# Shaping a nanobody against a RelE/ParE family toxin

The target is a type II toxin-antitoxin system RelE/ParE family toxin from a Chloroflexota bacterium.

Target sequence: MPTQVDSSEAFDKESRRLNRRFPSLEAEIDRLTTQLEQDARPGVKLAGIGYEAYKVRLPNRSARRGKSGGFRVIYQEKSGRLVLLLLLYSKTERADIPNDVIIRVIEEFG

Starting nanobody, numbered sequentially rather than by an antibody scheme: QVQLQESGGGLVQAGGSLRLSCAASGNIDNINPMGWYRQAPGKEREFVAAIVLEDLTVYADSVKGRFTISRDNAKNTVYLQMNSLKPEDTAVYYCASSNLDYWGQGTQVTVSS

Predicted starting complex, target first:
């Protein structure tokens, strides 16, 4: 049975903001969603936080030539074959989010 | 490369309020999210609050409803409004960058009963 993929309000808000400047992001999120539905778990599993969560990089295919930067997605595998897209951010705008903050986000909004 | 400067600590009676500030300077392009941690004597440092992304805030259970974190992006400053203070809030409060590589020097908060 395919995994269901939902998204948090924080993810959706940031997706709308970033897609206005970087229209290719929607396609990258769609590709990630397809992988998750097919039971792939791309990215790096976050160890030692007590939750099944992953951090994955998405390329920024809208960026100008010679500019680098991408997007990071934090997602959580919940029981019952459900994945929640929890957080999305641009690496050029923000440093990585510490694990203890990710834990609080999962507990408040997961 | 990044300097974090806390201010606003002090002595206050239980039930009182304080507002802490953390100004960031230097190469700050990649230091989001910003947050607050605290350490009481003889105890481990603990998470207090963070502002994540543009406006997503998270709090430790012990301060939720009493403390409010906010940010002024034009000033590269993060604030912690602390209301209804209790003696157990007594600690050195540290501002930290998102990756915990950059810490301020700490500001003492003392809440008397």

All structures and binding effects here are computed, not measured.

## The binder's three loops

Problem: The first candidate carries Ile31Val in CDR1, Leu56His in CDR2 and Ser98His in CDR3. Ile31 has no steady contact, Leu56 rests on target Val105 and Phe109, and Ser98 grazes target Ala95. Is any binding penalty predicted?

Solution: Yes, a large one, with no reliable pose. Polar histidine may suit that hydrophobic patch poorly, though any of the substitutions could be responsible. The starting design remains the current lead.

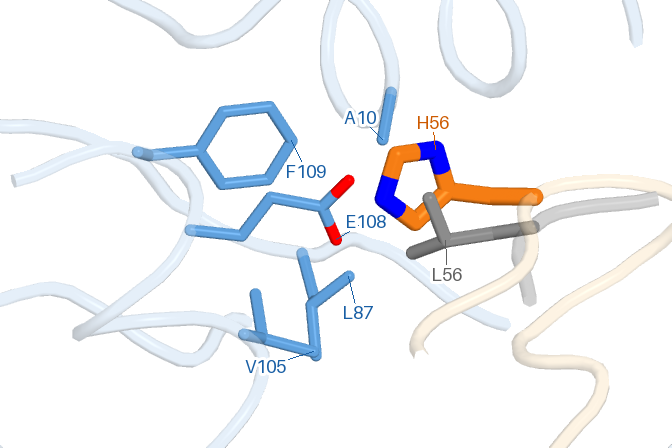
Leu56His near target Val105 and Phe109, with the old side chain gray, the new one orange and target residues blue. Throughout, dashed lines are the polar contacts of just the one model drawn; the text counts only contacts that most of the models share.

Problem: In CDR1, Asn30 and Asn32 form backbone hydrogen bonds with target Ala95, Asn32 also touches target Arg94, and Pro33 lies on target Ile97 and Pro98. After Asn30Tyr, Asn32Val and Pro33Phe, how does predicted binding compare?

Solution: It is far better, and this candidate becomes the current lead. Tyr30 meets target Thr92, Val32 nestles among target Tyr89, Ala95, Asp96 and Ile97, and Phe33 keeps proline's contacts while reaching target Val101. Broader nonpolar contact probably outweighs the lost hydrogen bonds.

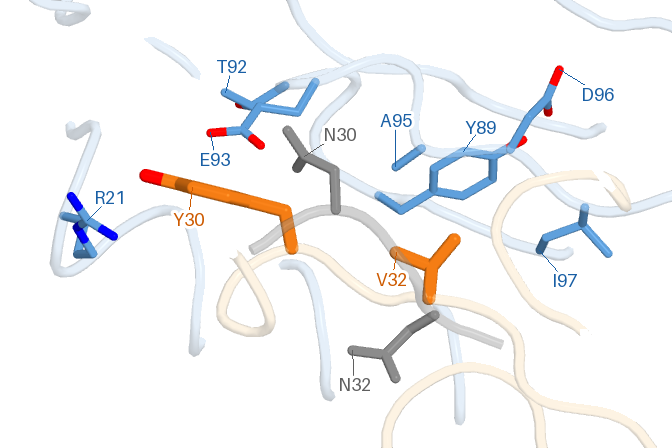
Asn30Tyr and Asn32Val near target Tyr89, Thr92, Ala95 and Ile97.

Problem: In CDR2, Leu56 now touches target Ala10 and Phe109, Val58 lies against target Arg104 and Val105, and Tyr59's backbone hydrogen-bonds to that arginine. With Leu56Trp, Val58Ile and Tyr59Lys, would you expect a stronger or weaker binder?

Solution: Much weaker in the prediction, which finds no dependable pose. The larger side chains may crowd the target helix. The current lead stays.

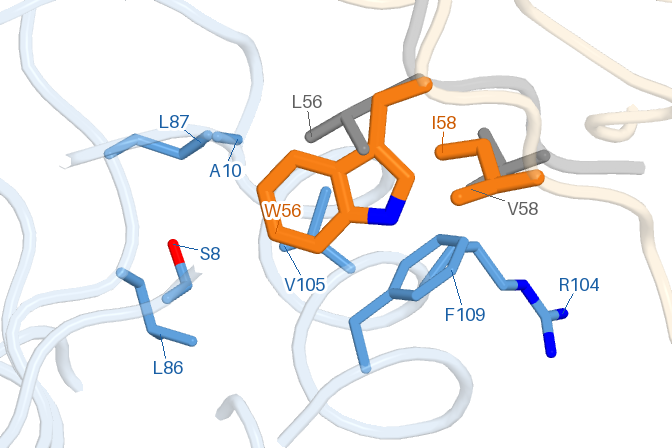
Leu56Trp and Val58Ile near target Ala10, Arg104, Val105 and Phe109.

Problem: Phe33Lys replaces the ring on target Ile97, Pro98 and Val101, while Val58Ala and Tyr59Phe alter neighbors of target Arg104. Any computed binding penalty?

Solution: Yes, a heavy one, and all are dropped. The pose is uncertain, but lysine plausibly brings charge onto a nonpolar surface while alanine covers less of the helix.

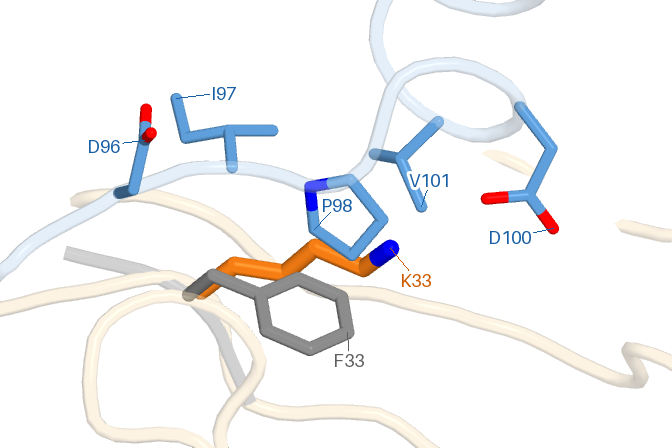
Phe33Lys near target Ile97, Pro98 and Val101.

## Around the target's Thr92 to Pro98 loop

Problem: Tyr30 touches target Thr92, Asp55 forms a salt bridge with target Lys13, and Asn99 in CDR3 touches target Asp96. Following Tyr30Asn, Asp55Ser and Asn99Ser, how does modelled binding compare with the current lead's?

Solution: It is worse, so the lead holds. Asn30 keeps its contact and Ser99 adds a backbone hydrogen bond to target Asp96. However, both binder Glu54 and position 55 lose their salt bridges to target Lys13, a likely cost despite new polar contacts elsewhere.

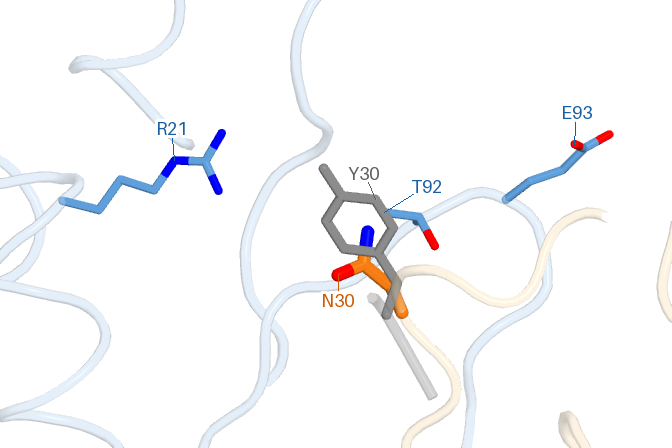
Tyr30Asn near target Arg21, Thr92 and Glu93.

Problem: Tyr30Thr changes the contact with target Thr92, Phe33Tyr adds a hydroxyl beside target Ile97, Pro98 and Val101, and Ser98Leu enlarges a residue skimming target Arg94 and Asp96. Is the predicted binder stronger or weaker?

Solution: Far weaker, and the lead is unchanged. The pose moves, Leu98 reaching target Val101 and Arg104 while Thr30 loses contact, Tyr33 leaves target Ile97 and Val32 sheds most of its packing. Leucine's bulk may displace CDR1.

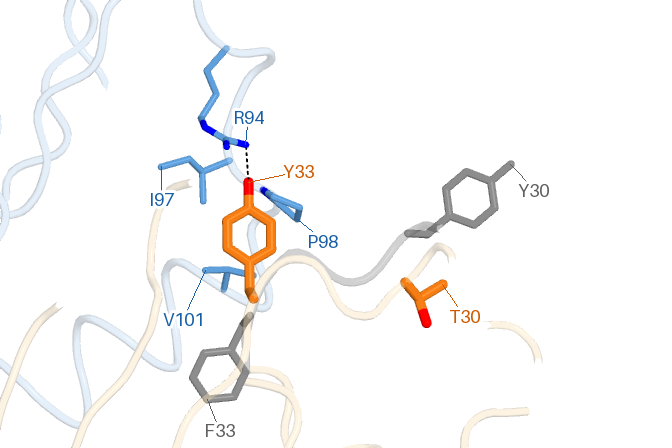
Phe33Tyr and Tyr30Thr near target Arg94, Ile97, Pro98 and Val101.

Problem: In CDR1, Asn27 has no steady partner, Tyr30 touches target Thr92, and Phe33 covers target Ile97, Pro98 and Val101. Do Asn27Lys, Tyr30Gly and Phe33Trp carry a predicted binding penalty?

Solution: No, they bring a bonus, and this becomes the current lead. Trp33 preserves the packing and hydrogen-bonds to the backbone of target Asp96, which phenylalanine's ring cannot do. Lys27 makes a backbone hydrogen bond to target Arg94, while Gly30 only brushes the loop. The new bonds may both contribute.

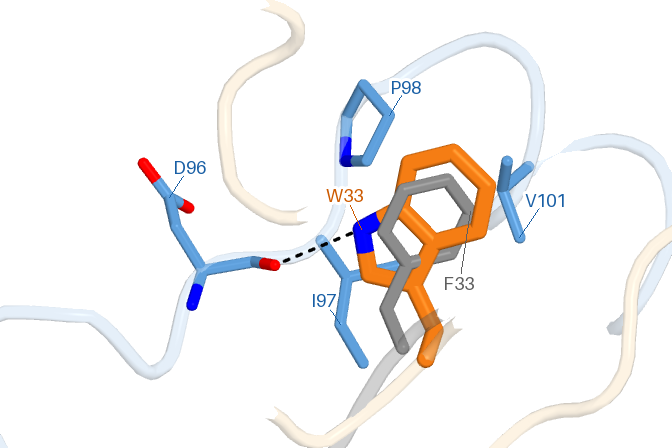
Phe33Trp near target Asp96, Ile97, Pro98 and Val101.

Problem: Trp33Asp replaces that indole ring, Val52Thr alters a light contact with target Ile97, Val101 and Val105, and Asp55Gly removes a partner of target Lys13. How does computed binding compare?

Solution: It is far worse, without a credible pose, and the lead stands. Giving up both aromatic packing and a salt bridge is the likely cause.

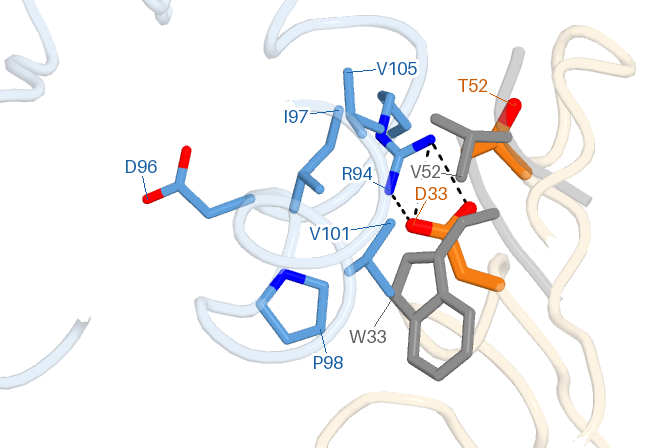
Trp33Asp and Val52Thr near target Ile97, Pro98, Val101 and Val105.

Problem: Trp33 spans target Asp96 to Pro98 and Val101, Leu56 touches target Ala10, Val105 and Phe109, and Thr57 grazes that phenylalanine. Should Trp33Glu, Leu56Ile and Thr57Ser give a stronger or weaker predicted binder?

Solution: Much weaker, so none is kept. In a shifted pose, Glu33 pairs with target Arg104 but abandons the loop, Ile56 loses target Val105, and Ser57 skims target Glu108. The new salt bridge apparently cannot replace the lost packing.

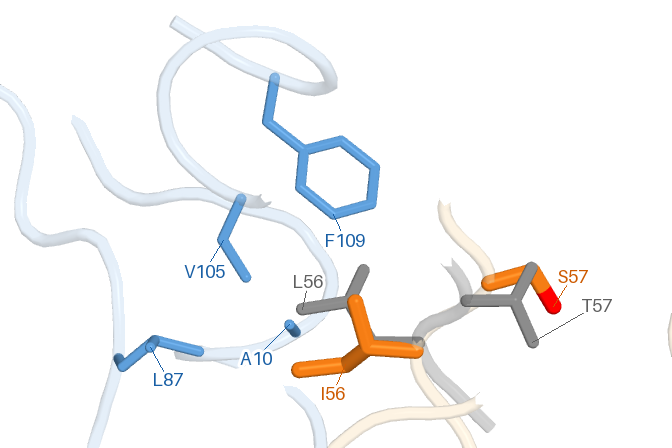
Leu56Ile and Thr57Ser near target Ala10, Val105 and Phe109.

Problem: Lys27 bonds to target Arg94, Val32 sits against target Tyr89, Ala95 and Ile97, and Asn99 touches target Asp96. Any modelled binding penalty from Lys27Asn, Val32Asn and Asn99Ser?

Solution: Yes, a clear one, and the lead remains. Asn32 hydrogen-bonds to the backbone of target Ser90 but leaves target Ala95, and Ser99 hardly makes contact. Binder positions 27 and 98 both lose their bonds to target Arg94, which probably loosens the grip on the loop.

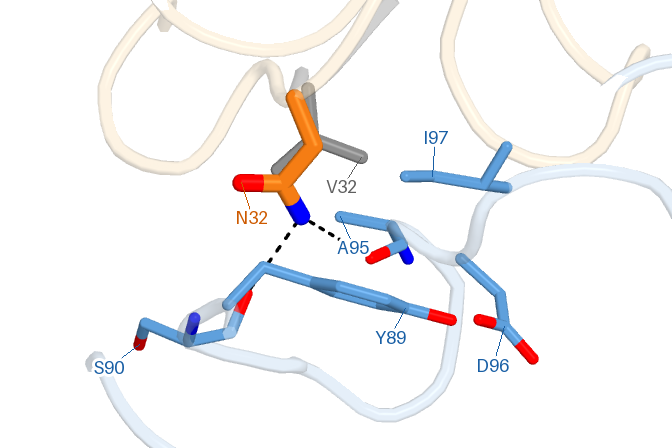
Val32Asn near target Tyr89, Ser90, Ala95 and Ile97.

## Target Val101 and its surroundings

Problem: In CDR2, Ala50 touches target Val101 and Leu53 touches target Tyr89, while Ser98 in CDR3 bonds to the backbone of target Arg94. After Ala50Asn, Leu53Tyr and Ser98Arg, how does predicted binding compare?

Solution: It is far worse, with no trustworthy pose, so the lead is retained. All three side chains grow, suggesting crowding, and the new arginine may repel target Arg94.

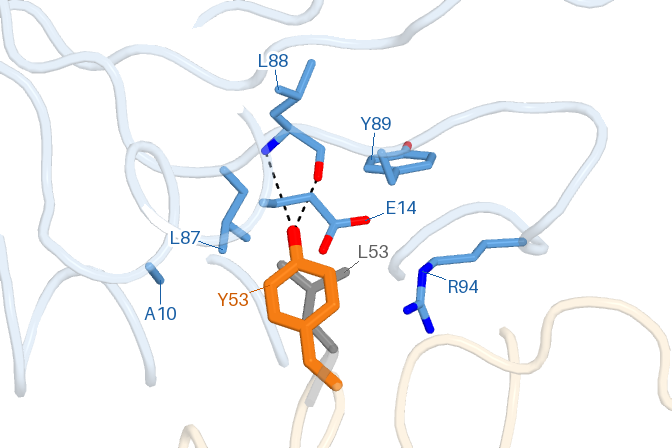
Leu53Tyr near target Glu14, Leu88 and Tyr89.

Problem: Lys27 and CDR3's Tyr102 both contact target Arg94, and Ala50 meets target Val101. Would you predict a stronger or weaker binder from Lys27Val, Ala50Pro and Tyr102Ser?

Solution: The prediction is far weaker, leaving the lead in place. Val27 and Ser102 lose steady contact. Pro50 still meets target Val101, but Trp33 no longer does. Releasing the arginine and distorting the binder's strand with proline are both plausible causes.

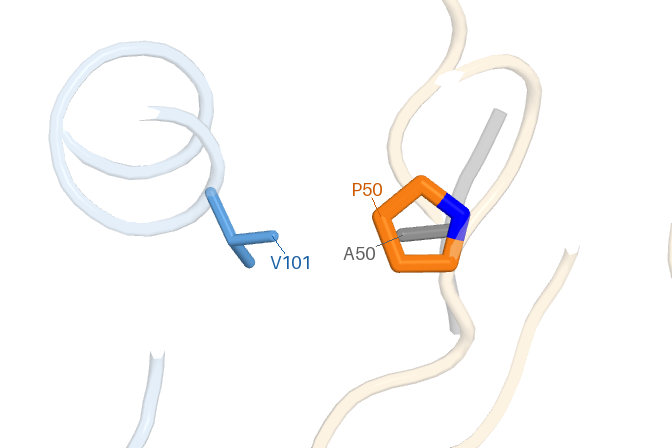
Ala50Pro beside target Val101.

Problem: Lys27Asn changes a partner of target Arg94, Trp33Phe shrinks the ring on target Asp96 to Pro98 and Val101, and Asn99Ser shortens another neighbor of that aspartate. Any computed binding penalty?

Solution: Yes, a plain one, and the lead is kept. Phe33 holds only target Pro98 and Val101, Asn27 has no steady partner, and Ser99 grazes target Arg94. Lost hydrogen bonds from binder positions 27, 33 and 98 probably matter, though tryptophan's share is not isolated.

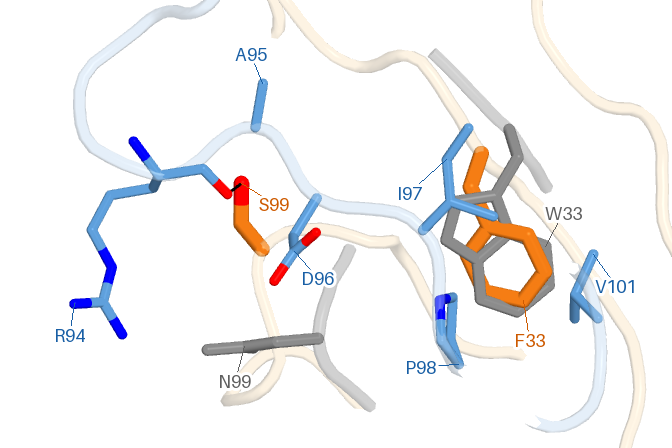
Trp33Phe and Asn99Ser near target Arg94, Asp96, Pro98 and Val101.

Problem: Gly30 skims the target loop, Val32 contacts target Tyr89, Ala95 and Ile97, and Trp33 reaches across to target Val101. Following Gly30Asn, Val32Asn and Trp33Ala, how does modelled binding compare?

Solution: It is far worse, and no convincing pose emerges. The lead stays. Valine and tryptophan likely supply nonpolar surface that their replacements lack.

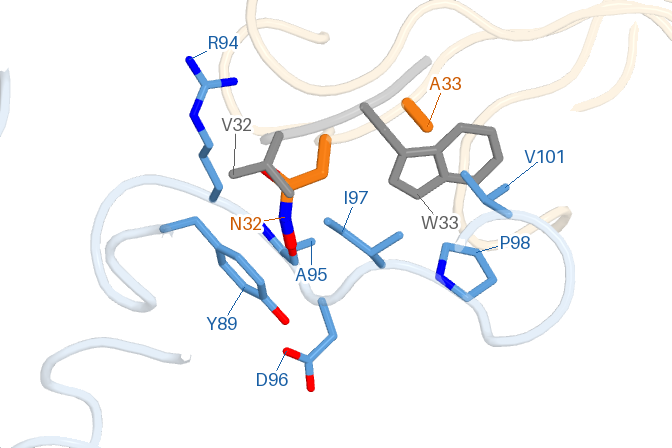
Val32Asn and Trp33Ala near target Tyr89, Ile97, Pro98 and Val101.

## The face opposite CDR2

Problem: Val52 lightly touches target Ile97, Val101 and Val105, Leu56 covers target Ala10, Val105 and Phe109, and Ser98 bonds to target Arg94. With Val52Tyr, Leu56Gly and Ser98Ala, is predicted binding stronger or weaker?

Solution: Much weaker, so these are discarded. The binder repositions with Tyr52 against target Leu87, Val101 and Val105, but Gly56 loses contact and Ala98 lacks the hydrogen bond. The added ring seemingly cannot offset those losses.

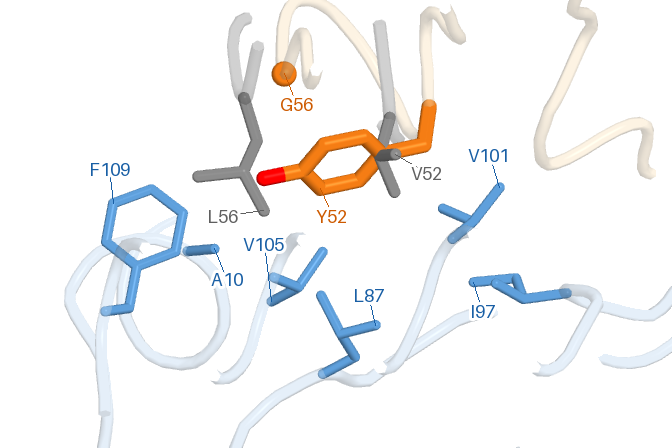
Val52Tyr and Leu56Gly near target Leu87, Val101, Val105 and Phe109.

Problem: Gly30 brushes target Thr92, Arg94 and Ala95, Ala50 faces target Val101, and Leu56 lies on target Ala10, Val105 and Phe109. Is a binding penalty predicted for Gly30Ser, Ala50Arg and Leu56Phe?

Solution: Yes, a severe one, with the pose unresolved and the lead unchanged. A long, charged arginine probably fits badly against valine, and phenylalanine may add crowding.

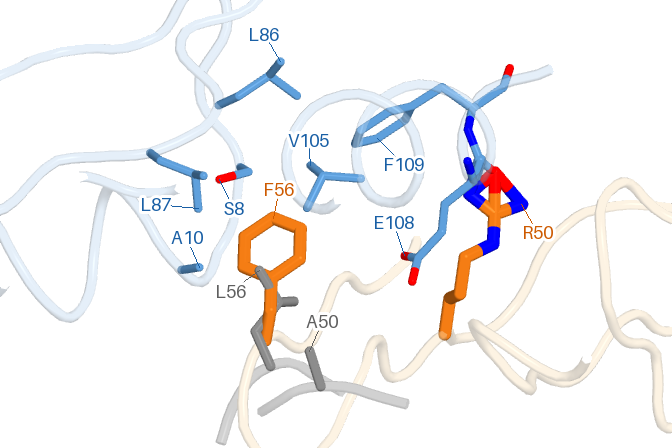
Leu56Phe and Ala50Arg, with target Ala10, Val105 and Phe109 shown.

Problem: Gly30 skims target Thr92, Leu53 rests on target Tyr89, and Glu54 only grazes target Lys13. After Gly30Pro, Leu53His and Glu54Asp, how does computed binding compare?

Solution: It is comparable, and the lead stays. Pro30 packs against target Thr92, and Asp54 forms a salt bridge with target Lys13. His53 touches target Glu14 and Tyr89 and hydrogen-bonds to the backbone of target Leu88. These gains may be cancelled as Lys27 and Ser98 lose their bonds to target Arg94.

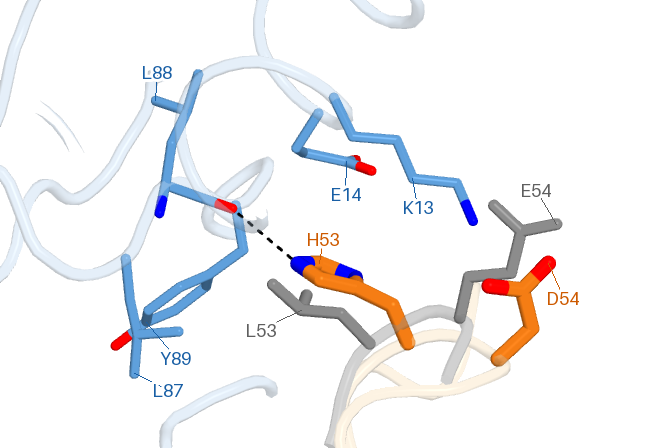
Leu53His and Glu54Asp near target Lys13, Glu14, Leu88 and Tyr89.

## What the target wants

The best design carries Asn27Lys, Asn30Gly, Asn32Val and Pro33Trp, all in CDR1. It is predicted to bind far better than the start, with a confidently modelled interface.

Final sequence: QVQLQESGGGLVQAGGSLRLSCAASGKIDGIVWMGWYRQAPGKEREFVAAIVLEDLTVYADSVKGRFTISRDNAKNTVYLQMNSLKPEDTAVYYCASSNLDYWGQGTQVTVSS

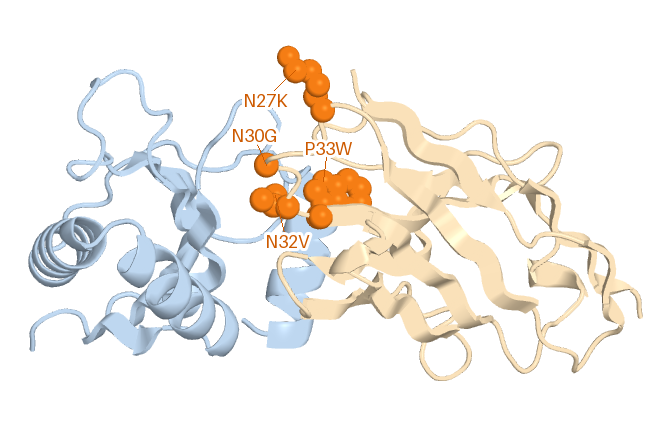
The whole final complex, with the target pale blue, the binder pale orange and side chains that differ from the start as orange spheres.

Because substitutions came in groups, individual preferences are inferences. The predictions favor a compact nonpolar residue at binder position 32, against target Tyr89, Ala95 and Ile97. At 33 they favor tryptophan, covering target Ile97, Pro98 and Val101 while bonding to the loop's backbone. Lys27, Ser98 and Tyr102 hold target Arg94, and Asn99 meets target Asp96.

In CDR2, they favor a small Ala50 against target Val101, with aliphatic Leu56 and Val58 over target Val105 and Phe109. Polar pairs complete the interface: binder Asp55 with target Lys13, and framework Tyr37 and Lys64 with target Asp100 and Glu108. Binder positions 30, 53 and 54 appear more tolerant.

The predictions argue against charge or a tiny side chain at binder position 33, added bulk at 50 or 98, and replacing Leu56 or Asp55. A new contact is favored only if it leaves enough of the existing interface intact.